The target is coenzyme PQQ synthesis protein D from Thioclava sp. SK-1.

Target sequence: MIAGADIPVVPRGVRVHWDRVREGWVLLGPERAITLDPIAHAIMTEIDGARSFDQIVAALAEKYQAPAAEIAKDSAGFLTALLNRRFLETAR

Starting minibinder: SRRLRAVRRFLERNPSPESAALVVALLKDESDAFRRELADLVFERLGGLAPEPPVGSLSPGRRRWAFMVRAHEEARKLSRREVRRARREIRRLA

Structure prediction before any mutation:
């Protein structure tokens, strides 16, 4: 489970990509891809390898003027799944 | 405020998802307090027009989160001309 102080980092070989054919965002890894819905894409856009999870949630809450608690819940679930699938890392 | 009332009139005259995107496009340079007021207004007036998310009930907070993300996504597709036109209409309604 991602923690508030963790700093998410997109690993080398992983990138956010616009798939013109599907008209949607994807998260591309070396051998596979994950489709990103608009919420997932919004979360990925805030990951810069420097901000903590708590800071990312605060930035999303400010940008979208939406409740931080709901954003934290969605973001924690999504980013934890990406950690488990090796599409995301945390800085030490 | 006079500006908030103008936006309310704009949304009353133009009750569509496109209007949500237009107002969101106008938020980028507003003060934090006014941005919150605009977002509250947009969700209040137009939040029921958004398609429901898949599977399972969504809390009001999750509905707002999803609505605002989609409105921002659509705002990115707007031309500068479209945004200027909306800004002029809102100013006229002030």
């Amino acid at each position: 489970m991602i923690a508030g102080a963790d700093i998410p980092v997109v690993p080398r070989g992983v990138r956010v990509h616009w798939d013109r054919v599907r008209e949607g965002w994807v998260l591309l890894g070396p051998e596979r891809a994950i489709t990103l819905d608009p919420i997932a894409h919004a979360i990925m856009t805030e990951i810069d390898g420097a901000r903590s999870f708590d800071q990312i949630v605060a930035a999303l809450a400010e940008k979208y003027q939406a409740p931080a608690a709901e954003i934290a819940k969605d973001s924690a679930g999504f980013l934890t799944a990406l950690l488990n699938r090796r599409f995301l890392e945390t800085a030490r | 405020s006079r500006r908030l009332r103008a936006v309310r009139r704009f949304l009353e005259r133009n009750p569509s998802p496109e209007s949500a995107a237009l107002v969101v496009a106008l938020l980028k340079d507003e003060s934090d307090a006014f941005r919150r007021e605009l977002a509250d207004l947009v969700f209040e007036r137009l939040g029921g027009l958004a398609p429901e998310p898949p599977v399972g009930s969504l809390s009001p907070g999750r509905r707002r989160w999803a609505f605002m993300v989609r409105a921002h996504e659509e705002a990115r597709k707007l031309s500068r001309r479209e945004v200027r036109r909306a800004r002029r209409e809102i100013r006229r309604l002030a």

All structures and binding effects here are computed predictions that only experiments could confirm.

## Variant 1: positions 35, 39 and 73

With Arg35→Phe + Ala39→Gly + Glu73→Thr in the binder, affinity for the target will probably drop sharply. Arg35 forms a salt bridge with the target's Glu62 and hydrogen-bonds to its backbone. Phenylalanine can do neither, and rests against the target's Gln65 instead. Gly39 loses alanine's packing on that glutamine, and Thr73 loses glutamate's contact with the target's Pro38. Any of these losses could contribute. The starting design remains the template, the best design so far on which each variant is built.

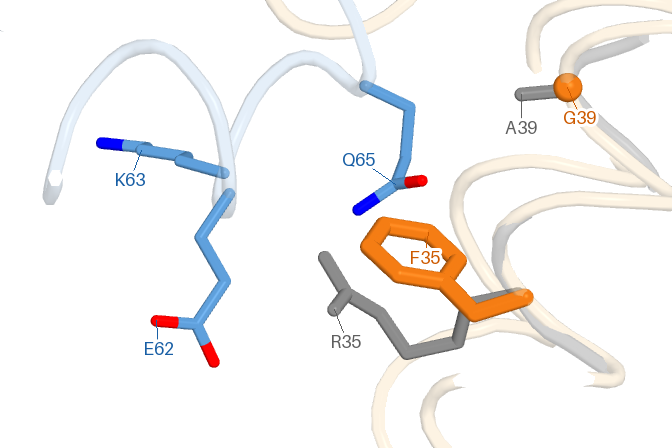
Arg35→Phe and Ala39→Gly near the target's Glu62, Lys63 and Gln65, with old side chains in gray, new ones in orange and target residues in blue. In every panel, a dashed line is a polar contact in that particular model; the description keeps to bonds found in a majority of the models.

## Variant 2: positions 36 and 65

For Arg36→Gln + Trp65→Tyr, we'd expect weaker binding than the template's. Position 36 only grazes the target's Gln65 either way. Trp65, in binder helix 4, packs against the target's Ile39, Leu60, Tyr64, Ala66 and Ile71 and hydrogen-bonds to its Asp74. Tyrosine loses Leu60 and the hydrogen bond, while binder Arg64 slips off the target's Ala66. The likely explanation is that the smaller ring fills this hydrophobic site less well, though it isn't tested alone.

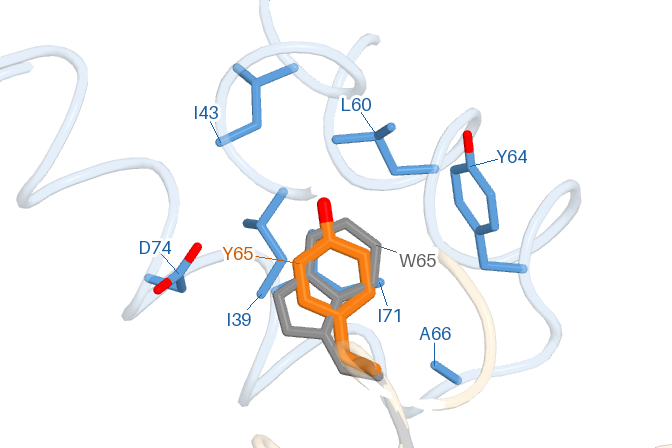
Trp65→Tyr among the target's Ile39, Leu60, Tyr64, Ala66, Ile71 and Asp74.

## Variant 3: position 36

Arg36→Gly is predicted to leave binding about the same. Both residues just brush the target's Gln65, so the long, charged side chain seems dispensable. Binder Val69 loses its packing on the target's Ala42 at no evident cost. The template is unchanged.

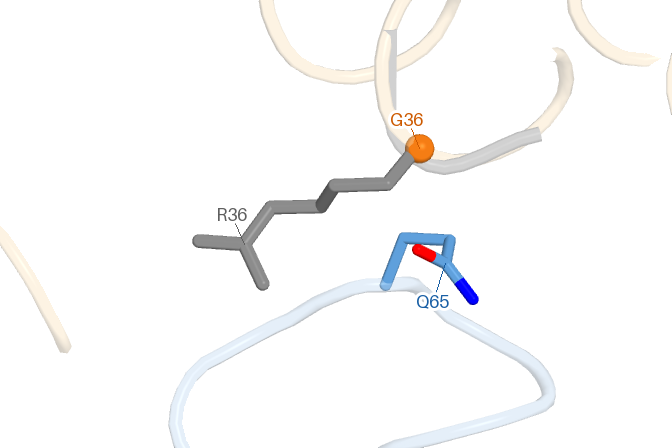
Arg36→Gly beside the target's Gln65.

## Variant 4: position 68

Met68→Glu comes out as strongly affinity-lowering in the prediction. Methionine lies against the target's Tyr64, where a flexible, nonpolar side chain suits the aromatic ring. The glutamate variant yields no reliable bound structure, so its contacts can't be read. A reasonable inference is that a carboxylate is too costly to strip of water at this spot.

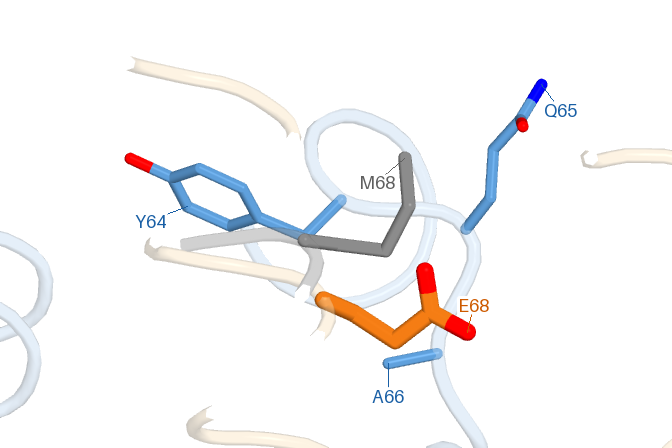
Met68→Glu near the target's Tyr64, Gln65 and Ala66.

## Variant 5: position 73

In the Glu73→Asp variant, the modelled interaction is essentially preserved, and the template stays. Aspartate keeps the charge but is a methylene shorter and no longer packs on the target's Pro38. That contact appears to matter little, which points toward positions 35 and 39 as the trouble in variant 1.

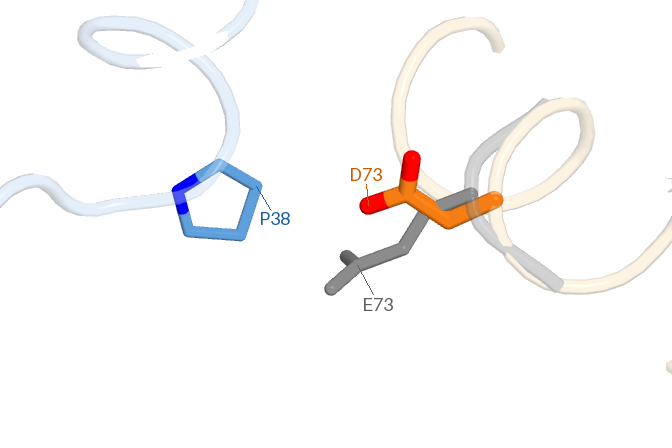
Glu73→Asp beside the target's Pro38.

## Variant 6: positions 59 and 62

Given Ser59→Tyr + Arg62→Tyr, predicted affinity decreases. Ser59, in a binder loop, only skims the target's Glu70, whereas Tyr59 packs on its Ile39 and Asp74. Tyr62, however, holds no lasting contact, giving up arginine's packing and salt bridge with Asp74.

Binder Trp65 also gains the target's Ile43 but loses its Ala66, Val69 leaves the target's Ala42, and Arg35 loses its backbone hydrogen bond. The new aromatic packing apparently can't make up for the lost charge pair and these shifts.

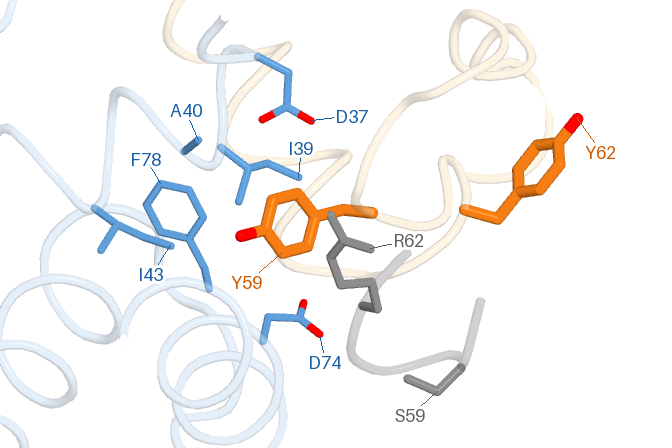
Arg62→Tyr and Ser59→Tyr near the target's Asp37, Ile39 and Asp74, with the old binder laid onto the new pose.

## Variant 7: positions 10 and 36

For Phe10→Tyr + Arg36→Gly, we'd expect binding on par with the template's. Position 10, in binder helix 1, has no persistent target contact with either ring, and Gly36 again only brushes the target's Gln65. Binder Trp65 adds packing on the target's Asp74 without a clear benefit, and neither replacement is kept.

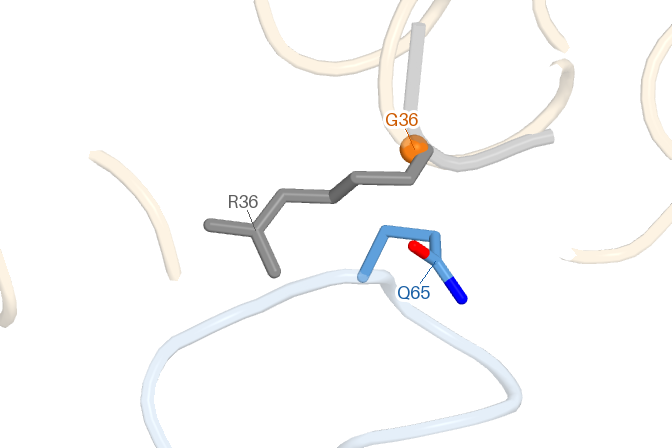
Arg36→Gly next to the target's Gln65.

## Variant 8: positions 10 and 32

Phe10→Tyr + Asp32→Ser is predicted to make little difference to binding. Tyr10 again stays off the interface. Asp32 puts a negative charge near the target's Glu62, and serine removes that repulsion but makes only glancing contact. Relieving the repulsion seems insufficient here, so the template stands.

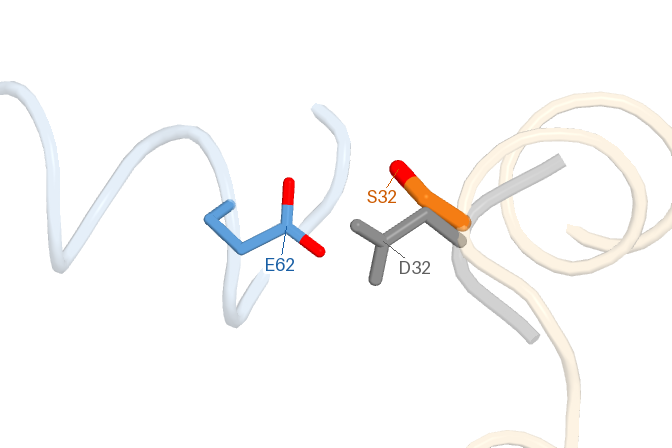
Asp32→Ser near the target's Glu62.

## Variant 9: positions 61 and 62

Gly61→Ala + Arg62→Ser is classed as affinity-lowering by the prediction. Alanine's methyl group packs on the target's Pro67 and Glu70, which glycine hardly reaches. But short, neutral Ser62 can't maintain the salt bridge to the target's Asp74.

Binder Trp65 trades its Leu60 contact and Asp74 hydrogen bond for packing on the target's Ile43 and Asp74, and Glu73 leaves the target's Pro38. Together with variant 6, this suggests Arg62 is worth keeping, although neither variant changes it alone.

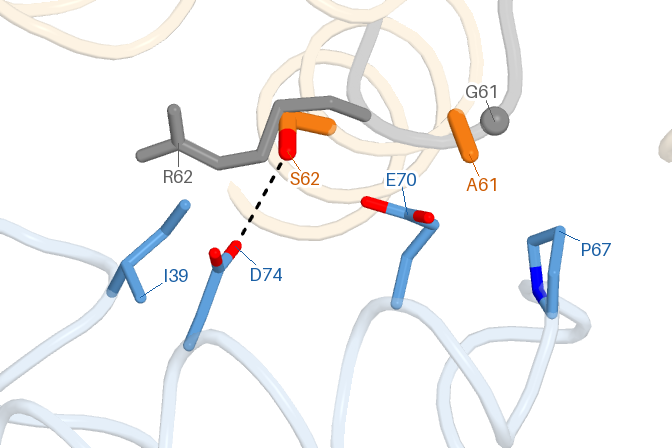
Arg62→Ser and Gly61→Ala near the target's Ile39, Pro67, Glu70 and Asp74.

## Variant 10: positions 39, 64 and 72

In the Ala39→Pro + Arg64→Gln + His72→Tyr variant, the computed interaction is greatly weakened. Pro39 still packs on the target's Gln65, and Tyr72 reproduces histidine's hydrogen bond to the target's Lys63 backbone and its packing on Tyr64. Gln64 keeps the hydrogen bond to the target's Gln65 backbone but loses arginine's packing on Ala66 and Pro67.

Binder Arg35 also loses its backbone hydrogen bond, and Glu73 its proline contact. Proline lacks the amide hydrogen a helix needs, so Pro39 may distort helix 3, but its effect can't be separated from the others.

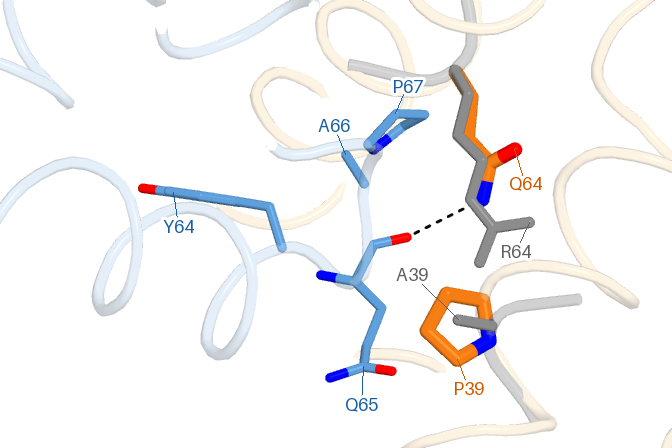
Arg64→Gln and Ala39→Pro along the target's Tyr64, Gln65, Ala66 and Pro67.

## Variant 11: positions 32 and 66

With Asp32→Ser + Ala66→Ile, affinity will probably increase. This time Ser32 hydrogen-bonds to the target's Glu62, turning a repulsion into a favorable polar contact. Ile66 adds hydrophobic bulk near the target's Ile39, although, like alanine, it makes only marginal contact. Binder Arg62 loses packing on the target's Asp74, and Trp65 on its Leu60.

Since Ser32 gave no gain in variant 8, the benefit may come from Ile66 or from the combination. This variant becomes the template.

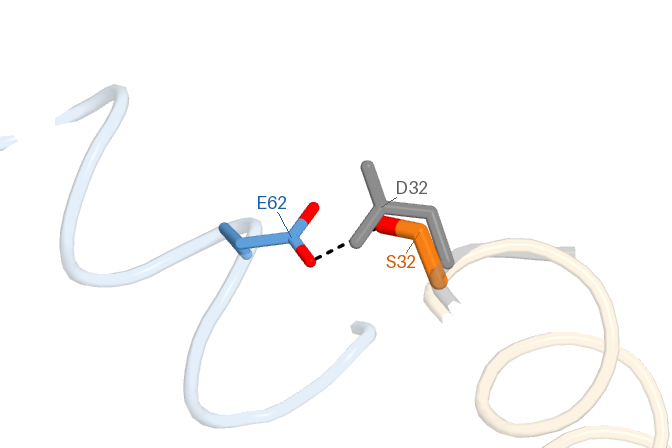
Asp32→Ser beside the target's Glu62.

## Variant 12: position 38

For Leu38→Val, we'd expect stronger binding than the new template's. Neither side chain at this helix 3 position makes sustained contact with the target. Binder Trp65 regains the target's Leu60, while Arg36 eases away from its Gln65. The smaller residue might let the binder's helices settle differently, but the contacts offer no direct explanation. Val38 is carried forward.

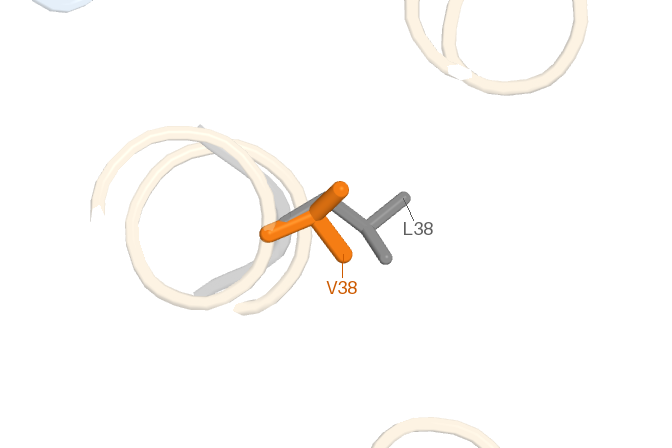
Leu38→Val, with no target residue close enough to be drawn.

## Variant 13: position 36

On this template, Arg36→Gly is predicted to leave binding roughly unchanged. Glycine now makes a backbone hydrogen bond with the target's Gln65, which arginine only grazes. An extra hydrogen bond needn't be a net gain, since it often replaces one to water. Arg36 stays in the template.

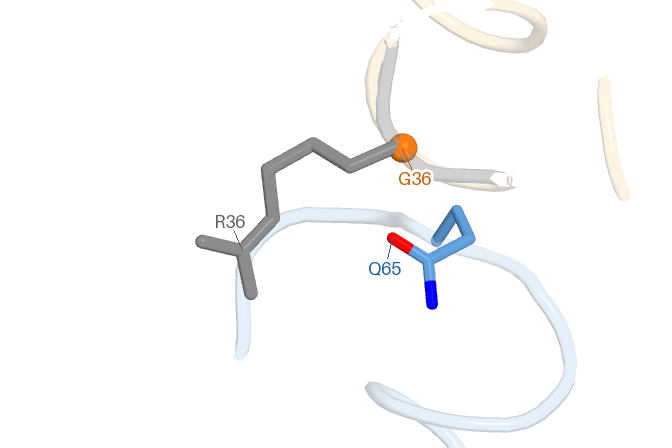
Arg36→Gly alongside the target's Gln65.

## Variant 14: position 16

Ser16→Thr is rated affinity-preserving in the prediction. It adds a methyl group in a binder loop where neither residue engages the target, which fits the lack of effect. It isn't carried forward.

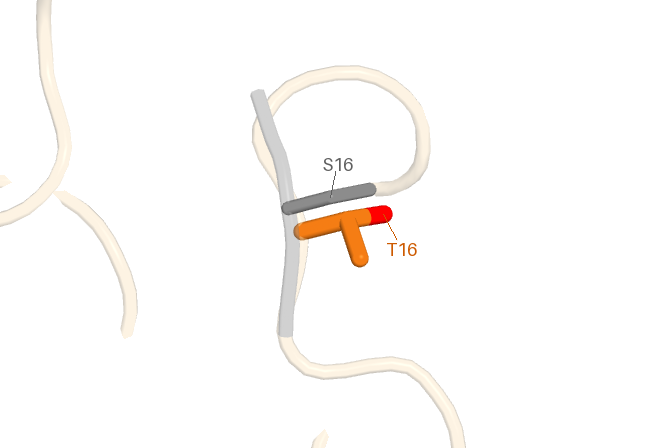
Ser16→Thr, with no target residue near enough to show.

## Variant 15: positions 27, 36 and 51

In the Leu27→Phe + Arg36→Gly + Pro51→Asp variant, the modelled interaction is strengthened. Gly36 again makes its backbone hydrogen bond with the target's Gln65, and binder Ser32 gains a hydrogen bond to the same residue. Positions 27, in helix 2, and 51, in a loop, have no regular target contact before or after.

Gly36 alone made no clear difference, so one or both of these replacements probably help indirectly, perhaps by adjusting the fold. All three enter the template.

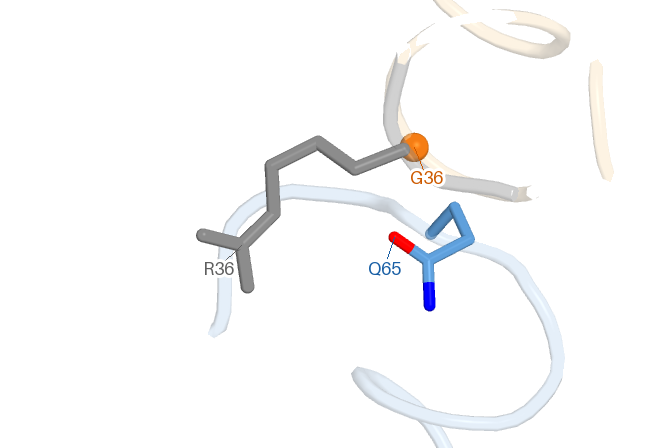
Arg36→Gly at the target's Gln65.

## Variant 16: positions 35, 61 and 73

Given Arg35→Gln + Gly61→Thr + Glu73→Asp, predicted affinity falls steeply. Gln35 keeps arginine's packing on the target's Gln65 but loses both the salt bridge and the backbone hydrogen bond to Glu62. Thr61 packs on the target's Pro67 and Glu70 and hydrogen-bonds to the latter, while Asp73 lets go of the target's Pro38.

Binder Trp65 gains packing on the target's Glu70, Ser59 loses its hydrogen bond to that residue, and Val69 leaves the target's Ala42. Asp73 was tolerated earlier, so losing Arg35 is the leading suspect, as variant 1 also suggests. Crowding by Thr61 can't be excluded.

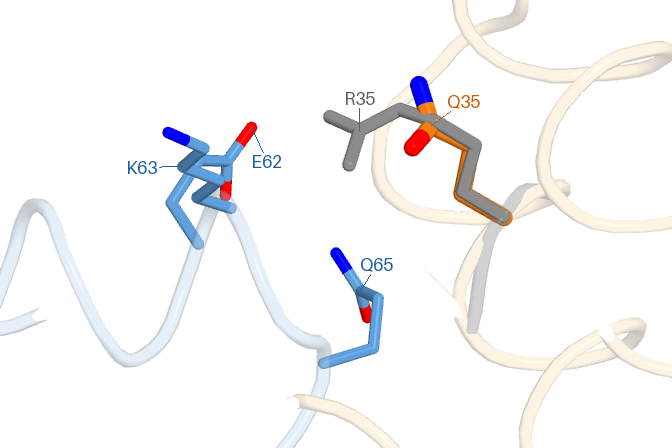
Arg35→Gln near the target's Glu62, Lys63 and Gln65.

## What the predictions favor

The best design overall is variant 15, carrying Leu27→Phe + Arg36→Gly + Pro51→Asp along with the earlier Asp32→Ser + Ala66→Ile and Leu38→Val. It is predicted to bind far better than the starting design, with a confidently modelled interface.

Final sequence: SRRLRAVRRFLERNPSPESAALVVALFKDESSAFRGEVADLVFERLGGLADEPPVGSLSPGRRRWIFMVRAHEEARKLSRREVRRARREIRRLA

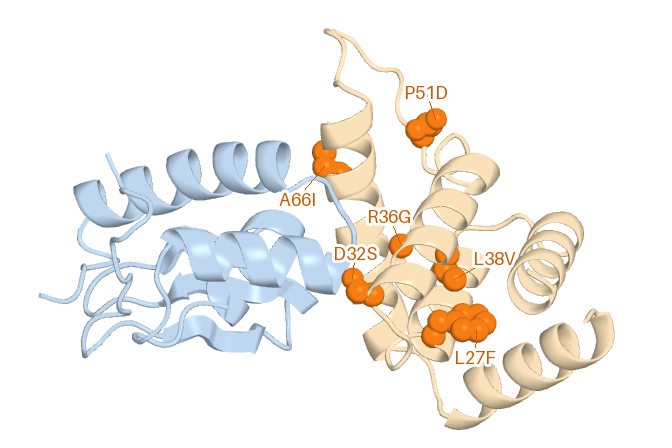
The whole final complex, with the target in pale blue, the binder in pale orange and side chains that differ from the start as orange spheres.

The predictions favor a hydrophobic center on binder helix 4. Large, aromatic Trp65 covers the target's Ile39, Leu60, Tyr64, Ala66 and Ile71 and hydrogen-bonds to its Asp74. Nonpolar Met68 and Val69 join His72 around the target's Tyr64, and Ile66 packs on its Ile39 in this design.

Around that center, they favor arginine at binder positions 35 and 62, pairing with the target's Glu62 and Asp74. Small residues on helix 3 (Ser32, Gly36 and Ala39) accommodate the target's Gln65, while binder Arg64 and His72 hydrogen-bond to the target's backbone. Val38 shows that residues off the interface can matter too, whereas positions 10, 16 and 73 tolerate conservative changes.

The clearest thing to avoid is a negative charge at binder position 68. On the evidence of combined replacements, also be wary of shrinking Trp65, putting glycine or proline at position 39, or giving up Arg35 or Arg62 in exchange for extra packing nearby.